# Minibinder substitutions against a bacterial carboxymuconolactone decarboxylase-like protein

The target is a bacterial carboxymuconolactone decarboxylase-like domain-containing protein.

Target sequence: MRLPIVSPDALSDEQKPLYADMKQGIQASFKGFINIRDDGALLGPWNPWLREPKFGKPVWELVKAMVDKPSLPPTVREVAILVTGAHFRSAYELYAHVLVAEQRGLSDEKLATIVAGQRPADLTRQEAVAYDFASALVNGGVLPELTYKAAVAQFGAHGAAELSYLIGVYCMVSVTLNTFDVPVPD

Starting binder sequence: MSERERRRKAIRELVILVIDFYDNGDPDDRPLLPEIVLAFFKNRNDPEFLSKLRRIVESIKRR

Predicted structure:
């Protein structure tokens, strides 16, 4: 493990407010996977953010905005996140969001196919649009016109923008997790 | 061990397997991955089956 986990007993004064804010937000909005150790230490991407509050605090504020009253349906969000995590082969992100997506009702077949980096045959119309949107963007270049129009048709201009920010956030999370080889907890 | 703990542990093993398959496996074997992952999901509460599945996957990688 490249980045030691910050013990709650070793927090600097600069880290304390971010630690408290993240712990509260994790407990409120990130359920169903291991993200806080028994001693209260934060795991996953929260540890790198905590170690660098100058950068971690703004990132965490964006994450909070993403989970606050999202306009996108839950399975649509998880499809986009899983496509992103599978593209980057980001271990903690895949671990967390397979568990979340299962709870949100994505079938085993959909989950297996997305995790394997492929497109499921049985996506709903909205899930398929999210898949194609995320897949195109993670591979780079301008989003194809038909993909953009489909997203606006399904989610409106607001929802298409929300989807773009969601994917961007999870690209950043994936890069952070991969930079530090953040482990999946036992 | 609770069903929830078994599920989390199984998903952990799956993620490690998928990443290892991409990083260290033969790209020509990637079309097998959806079926392998699906078998894992369908049997996530059966440790004996998962142990056999892991052995099969390791055998494929050694070819």
């Amino acid at each position: 493990m490249r980045l030691p986990i910050v013990s709650p007993d070793a927090l600097s004064d600069e880290q304390k407010p971010l630690y408290a804010d993240m712990k509260q937000g994790i407990q409120a909005s990130f359920k169903g996977f291991i993200n806080i150790r028994d001693d209260g230490a934060l795991l996953g991407p929260w540890n790198p953010w905590l170690r660098e509050p100058k950068f971690g605090k703004p990132v965490w504020e964006l994450v909070k905005a993403m989970v606050d009253k999202p306009s996108l349906p839950p399975t649509v969000r998880e499809v986009a996140i899983l496509v992103t995590g599978a593209h980057f082969r980001s271990a903690y992100e895949l671990y967390a969001h397979v568990l979340v997506a299962e709870q949100r009702g994505l079938s085993d077949e959909k989950l297996a196919t997305i995790v394997a980096g492929q497109r499921p045959a049985d996506l709903t119309r909205q899930e398929a649009v999210a898949y194609d949107f995320a897949s195109a963007l993670v591979n780079g270049g301008v989003l194809p016109e038909l993909t953009y129009k489909a997203a606006v048709a399904q989610f409106g201009a607001h929802g298409a923008a929300e989807l773009s920010y969601l994917i961007g956030v999870y690209c950043m999370v994936s890069v952070t997790l991969n930079t530090f080889d953040v482990p999946v907890p036992d | 061990m609770s069903e929830r703990e078994r599920r989390r542990k199984a998903i952990r093993e799956l993620v490690i397997l998928v990443i290892d398959f991409y990083d260290n496996g033969d790209p020509d074997d990637r079309p097998l991955l959806p079926e392998i992952v699906l078998a894992f999901f369908k049997n996530r509460n059966d440790p004996e089956f998962l142990s056999k599945l892991r052995r099969i996957v390791e055998s494929i990688k050694r070819r």

All structures and binding outcomes here are computational predictions, and none has been measured.

## The edges of the interface

Taken on its own, R7->K in the binder's first helix is predicted to be binding-neutral. Lysine keeps both the arginine's contact with target L99 and its salt bridge to target E102, so either long, positive side chain seems to serve. R7 stays.

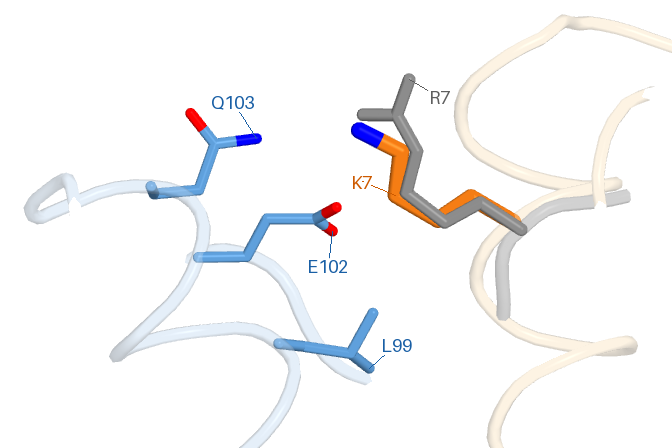
R7->K near target L99 and E102, with the old side chain in gray, the new one in orange and target residues in blue. These views use one predicted model apiece and draw its polar contacts as dashes; the discussion ignores those that don't recur across predictions.

Versus the best design so far, still the starting sequence, P31->N is predicted to bind about equally well. This proline in the second helix only grazes target Q118, and asparagine makes no lasting contact, so little seems at stake. P31 is retained.

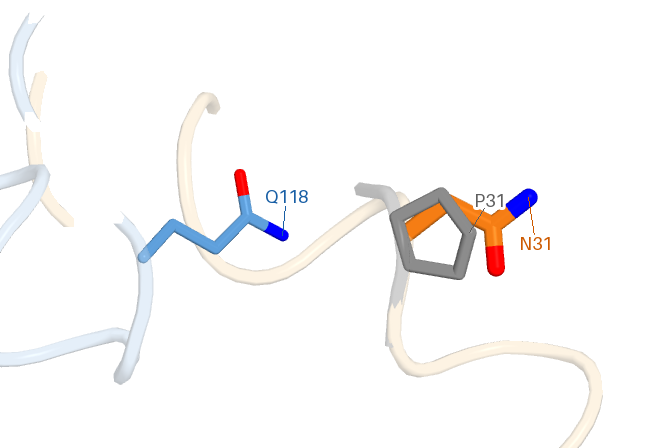
P31->N beside target Q118.

My guess from the modelling is that D23->W weakens binding. The first-helix aspartate forms a salt bridge with target R89. Tryptophan can lie against that arginine but cannot balance its charge, and binder R30 now sits close to R89 too. Trading attraction for repulsion probably explains the loss, and D23 stays.

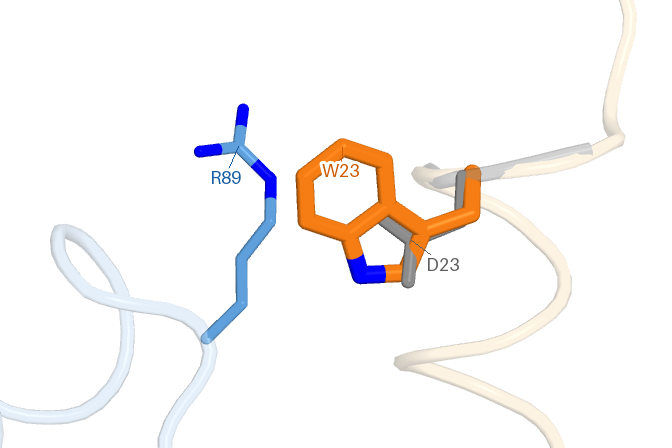
D23->W next to target R89.

By itself, R44->L in a binder loop appears neutral for predicted binding. The arginine's salt bridges to target E102 and D108 vanish, and leucine finds no stable partner. However, binder R7 picks up D108, which may compensate, while contact with target Y95 shifts from binder I11 and V15 to R8. The substitution is not kept.

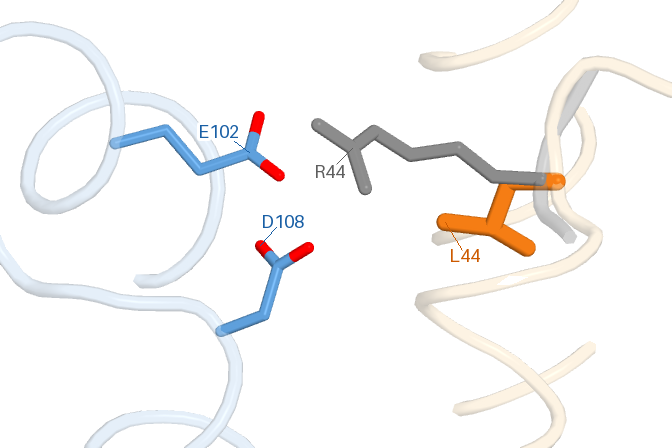
R44->L with target E102 and D108.

Compared with the best design so far, the R8->M mutant is expected to bind about as well. The first-helix arginine rests against target I34 and L99, and methionine keeps these while adding target F33. A long hydrocarbon stretch seems to matter more here than charge. R8 remains.

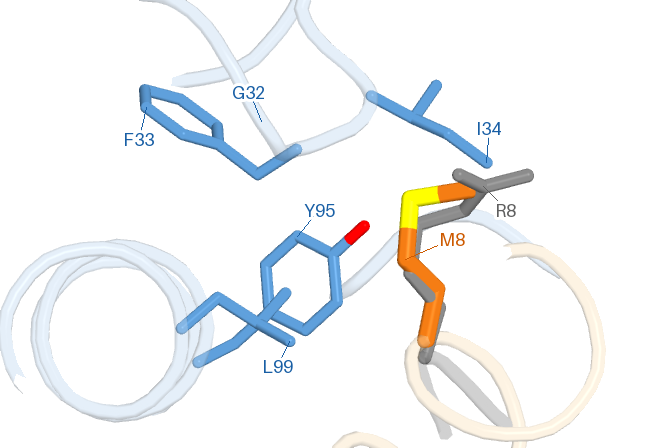
R8->M among target F33, I34 and L99.

## The nonpolar core and the target's C-terminal loop

My reading of the prediction is that L33->I weakens binding. Both side chains touch target A116 from the second helix, but in the mutant binder Y22 no longer nestles against A116, and binder L38 leaves target D108. Isoleucine branches closer to the backbone, which may nudge its neighbors out of place. L33 stays.

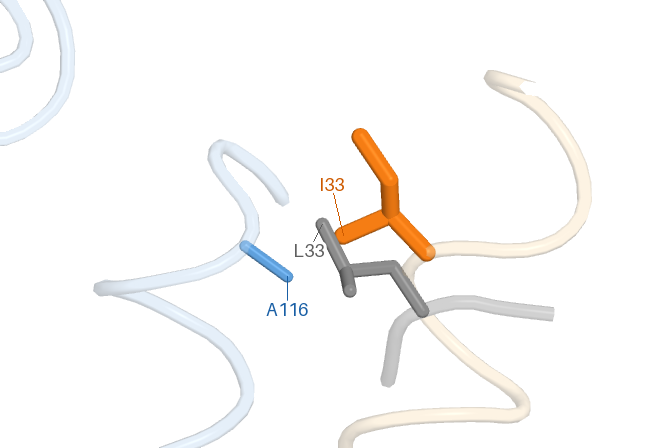
L33->I against target A116.

Taken alone, I16->Y is predicted to favor binding. The isoleucine, in the first helix, has no consistent contact with the target. Tyrosine reaches target A91 and V184 and hydrogen bonds to the backbone of V184, in the C-terminal loop. Binder K9 also gains a salt bridge to target D186. A firmer hold on that loop is one possible explanation, and this mutant becomes the best design so far.

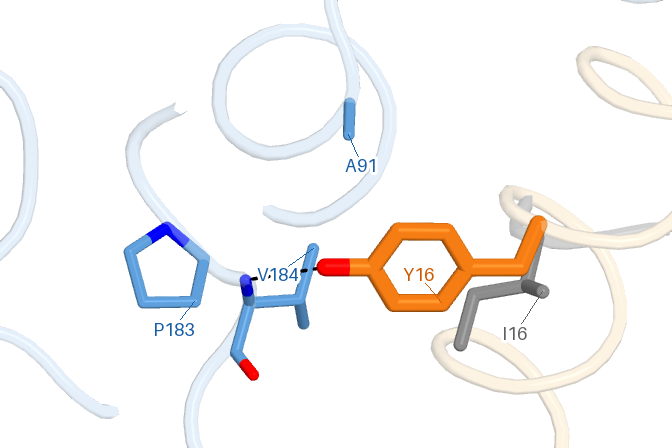
I16->Y with target A91, P183 and V184.

Against the best design so far, now carrying Y16, V18->A with P31->N is predicted to bind worse. The first-helix valine sits against target V115, which alanine hardly reaches, although binder I19 gains contact with target L94. Position 31 just brushes target Q118 either way. Since P31->N was neutral earlier, the lost nonpolar contact at 18 is the likelier cause. Neither is kept.

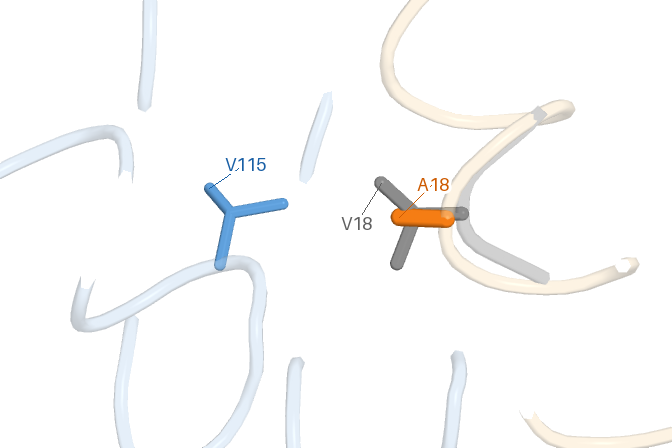
V18->A facing target V115.

Going by the model, my guess is that V18->W with I19->F weakens binding greatly. Tryptophan spreads from target V115 onto A116. Phenylalanine, next along the first helix, keeps the isoleucine's contacts with target R89 and A91 and adds S90 and L94. Meanwhile binder R30 loses its backbone hydrogen bond to target Q118. The rings touch more of the target but may be too bulky for the helices to seat properly. Both are dropped.

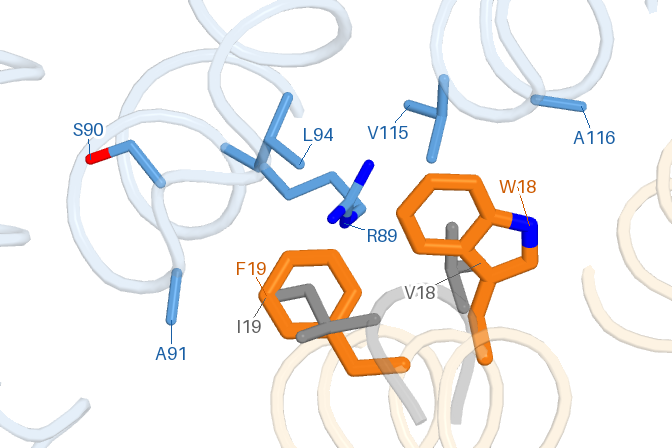
V18->W and I19->F with target R89, A91, L94, V115 and A116.

Taken as a pair, R12->I and V15->L in the first helix appear to disfavor binding in the prediction. The arginine hydrogen bonds to the backbone of target V184 and P185 and touches D186, whereas isoleucine merely touches V184. Leucine keeps the valine's contacts with target L94 and Y95 but loses A91. Binder Y16 also loses A91 and its hydrogen bond, and binder R30 approaches target R89. The loop looks less well held, though this mutant cannot apportion blame. Neither is adopted.

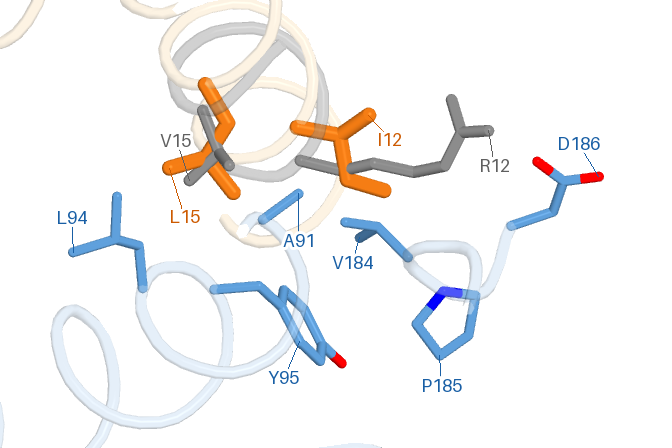
R12->I and V15->L with target A91, L94, Y95, V184, P185 and D186.

## Around target R89 and the D108 to A116 helix

Versus the best design so far, Y22->R with F41->L is predicted to bind better. Arginine, in the first helix, keeps the tyrosine's contacts with target R89 and A116, but hydrogen bonds to the backbone of target A86 instead of A116. It also brings a positive charge near R89, perhaps tolerated because binder D23 is close by.

In the second helix, leucine retains the phenylalanine's contacts with target D108, L111 and A112 but gives up V98, while binder I19 gains target L94. The new hydrogen bond or a less crowded fit could be responsible, but neither substitution is tested alone. Both are carried forward.

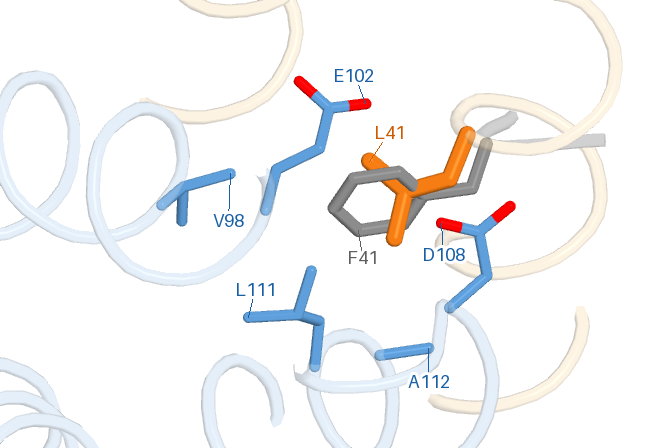
F41->L among target V98, D108, L111 and A112.

My guess from the computed result is that V18->I with V37->R weakens binding severely. The original valines touch target V115 from the first helix and A112 from the second. The mutant yields no reliable bound arrangement, so there are no new contacts to read. A long, charged arginine could be hard to fit against A112, but the extra bulk at 18 may also matter. Both valines stay.

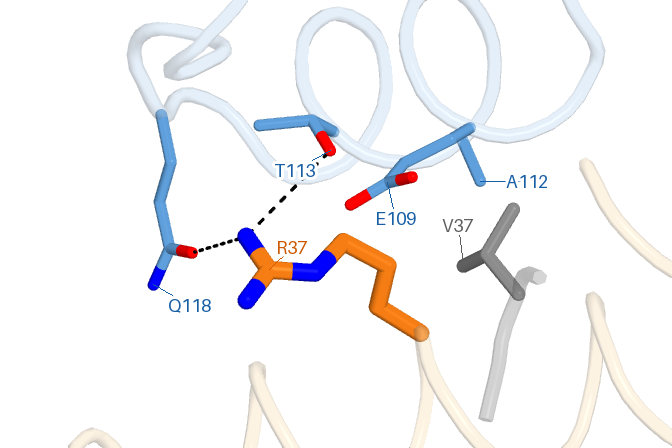
V37->R near target E109, A112 and T113.

On its own, P34->N is predicted to be binding-neutral. The second-helix proline lies against target A116 and Q118, whereas asparagine turns to target T113 and hydrogen bonds to its side chain and backbone. Binder R30 loses its backbone hydrogen bond to Q118, so gains and losses may cancel. P34 is retained.

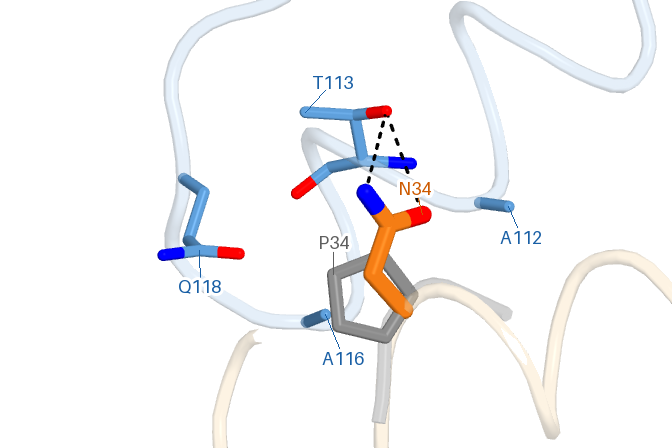
P34->N with target T113, A116 and Q118.

## The first helix and the target's loops

Relative to the best design so far, R12->M is expected to bind far worse. Methionine still touches target V184 but loses the arginine's hydrogen bond to that backbone and its contact with target D186. Binder K9 loses its salt bridge to D186 too, and binder R7 leaves target L99. Together with the earlier isoleucine mutant, this suggests that the acidic end of the target needs a positive hydrogen bond donor here. R12 stays.

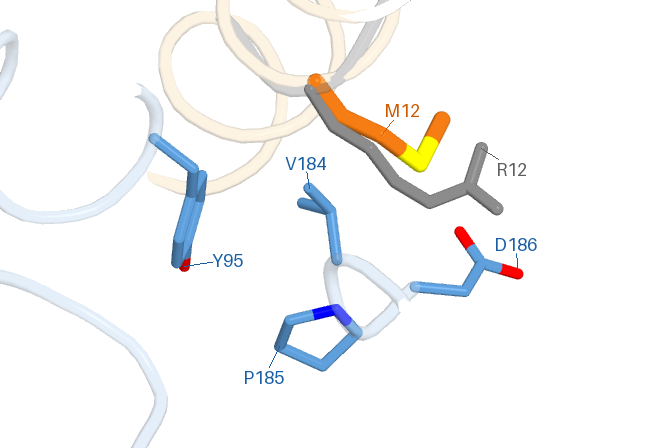
R12->M with target V184, P185 and D186.

I read the prediction for V18->W, this time alone, as much weaker binding. Tryptophan touches target V115 just as valine does, but binder R22 loses contact with target A116, which may reflect crowding. So tryptophan is damaging even without F19, and since the alanine mutant also fared worse, the space seems sized for valine. V18 remains.

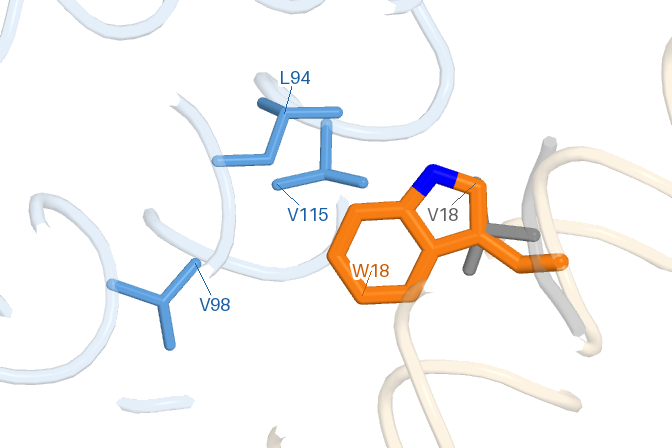
V18->W among target L94, V98 and V115.

Taken on its own, Y16->M appears binding-neutral in the model. That is surprising, because methionine loses the tyrosine's contacts with target A91 and V184, hydrogen bond included, and makes no persistent ones itself. Those contacts may therefore not explain the earlier gain. Perhaps removing isoleucine, with its branch near the backbone, is what helps, although the surrounding design has changed since then. Y16 is kept.

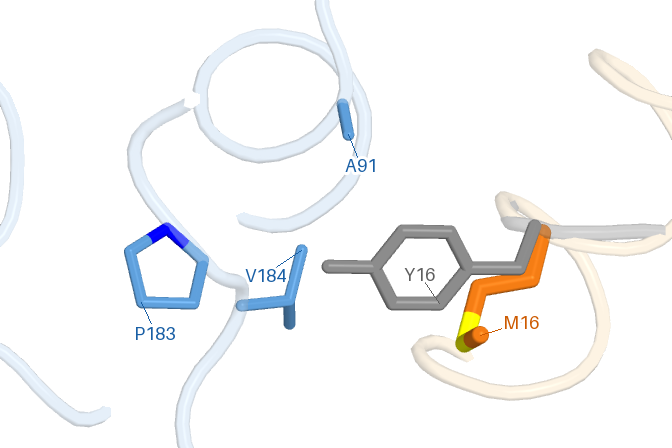
Y16->M near target A91, P183 and V184.

Versus the best design so far, R30->Q in the second helix is predicted to bind better. Both residues make the same backbone hydrogen bond with target Q118, so the contacts do not explain the gain. Removing a positive charge may help, since R30 comes close to target R89 in some earlier mutants and binder R22 now sits there too. Q30 is carried forward.

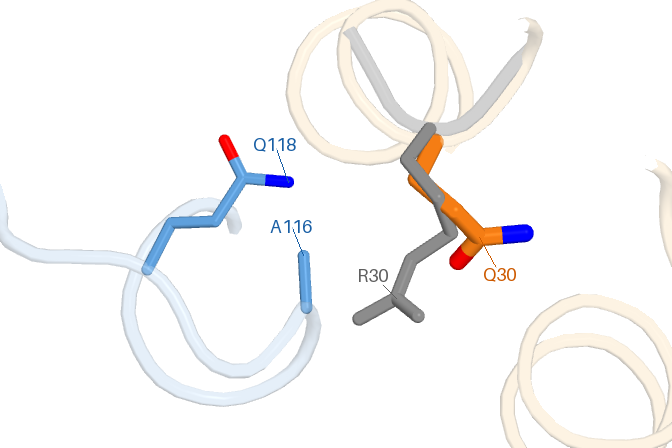
R30->Q beside target A116 and Q118.

## What the target wants from a binder

The best design overall combines I16->Y, Y22->R, R30->Q and F41->L. It is predicted to bind far better than the starting design, with a confidently modelled interface.

Final binder sequence: MSERERRRKAIRELVYLVIDFRDNGDPDDQPLLPEIVLAFLKNRNDPEFLSKLRRIVESIKRR

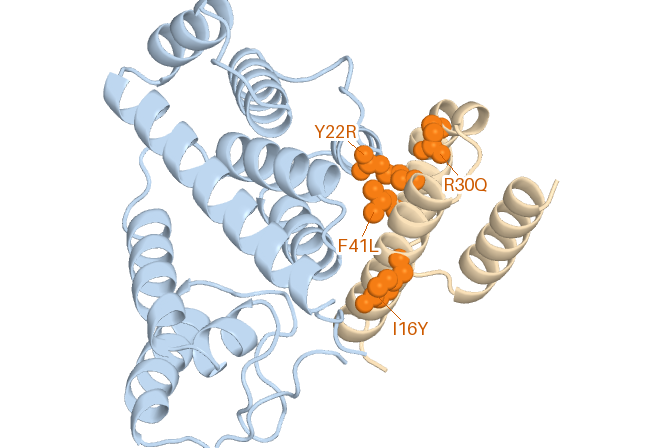
The final complex, with the target in pale blue, the binder in pale orange and the side chains that differ from the start as orange spheres.

The predictions favor a core of modestly sized aliphatic side chains. Binder I11, V15 and I19 cover the target helix running from A91 to L99, while V18, L33, V37 and L41 meet the stretch from target L111 to A116. Shape appears critical, with valine preferred at 18 and leucine over isoleucine at 33.

Around that core, they favor arginine at binder position 12 for the target's V184 to D186 loop, and aspartate at 23 opposite target R89. Glutamine is preferred to arginine at 30, tyrosine or methionine serves at 16, and R22 and L41 are supported only as a pair. Binder positions 7, 8, 31, 34 and 44 each tolerate the alternative tried.

The changes to avoid, going by these predictions, are tryptophan at 18 or 23, a nonpolar residue at 12, and probably alanine at 18. Arginine at 37 is suspect but is never tested alone. Added contacts are an unreliable guide by themselves, so check what a substitution does to its neighbors as well.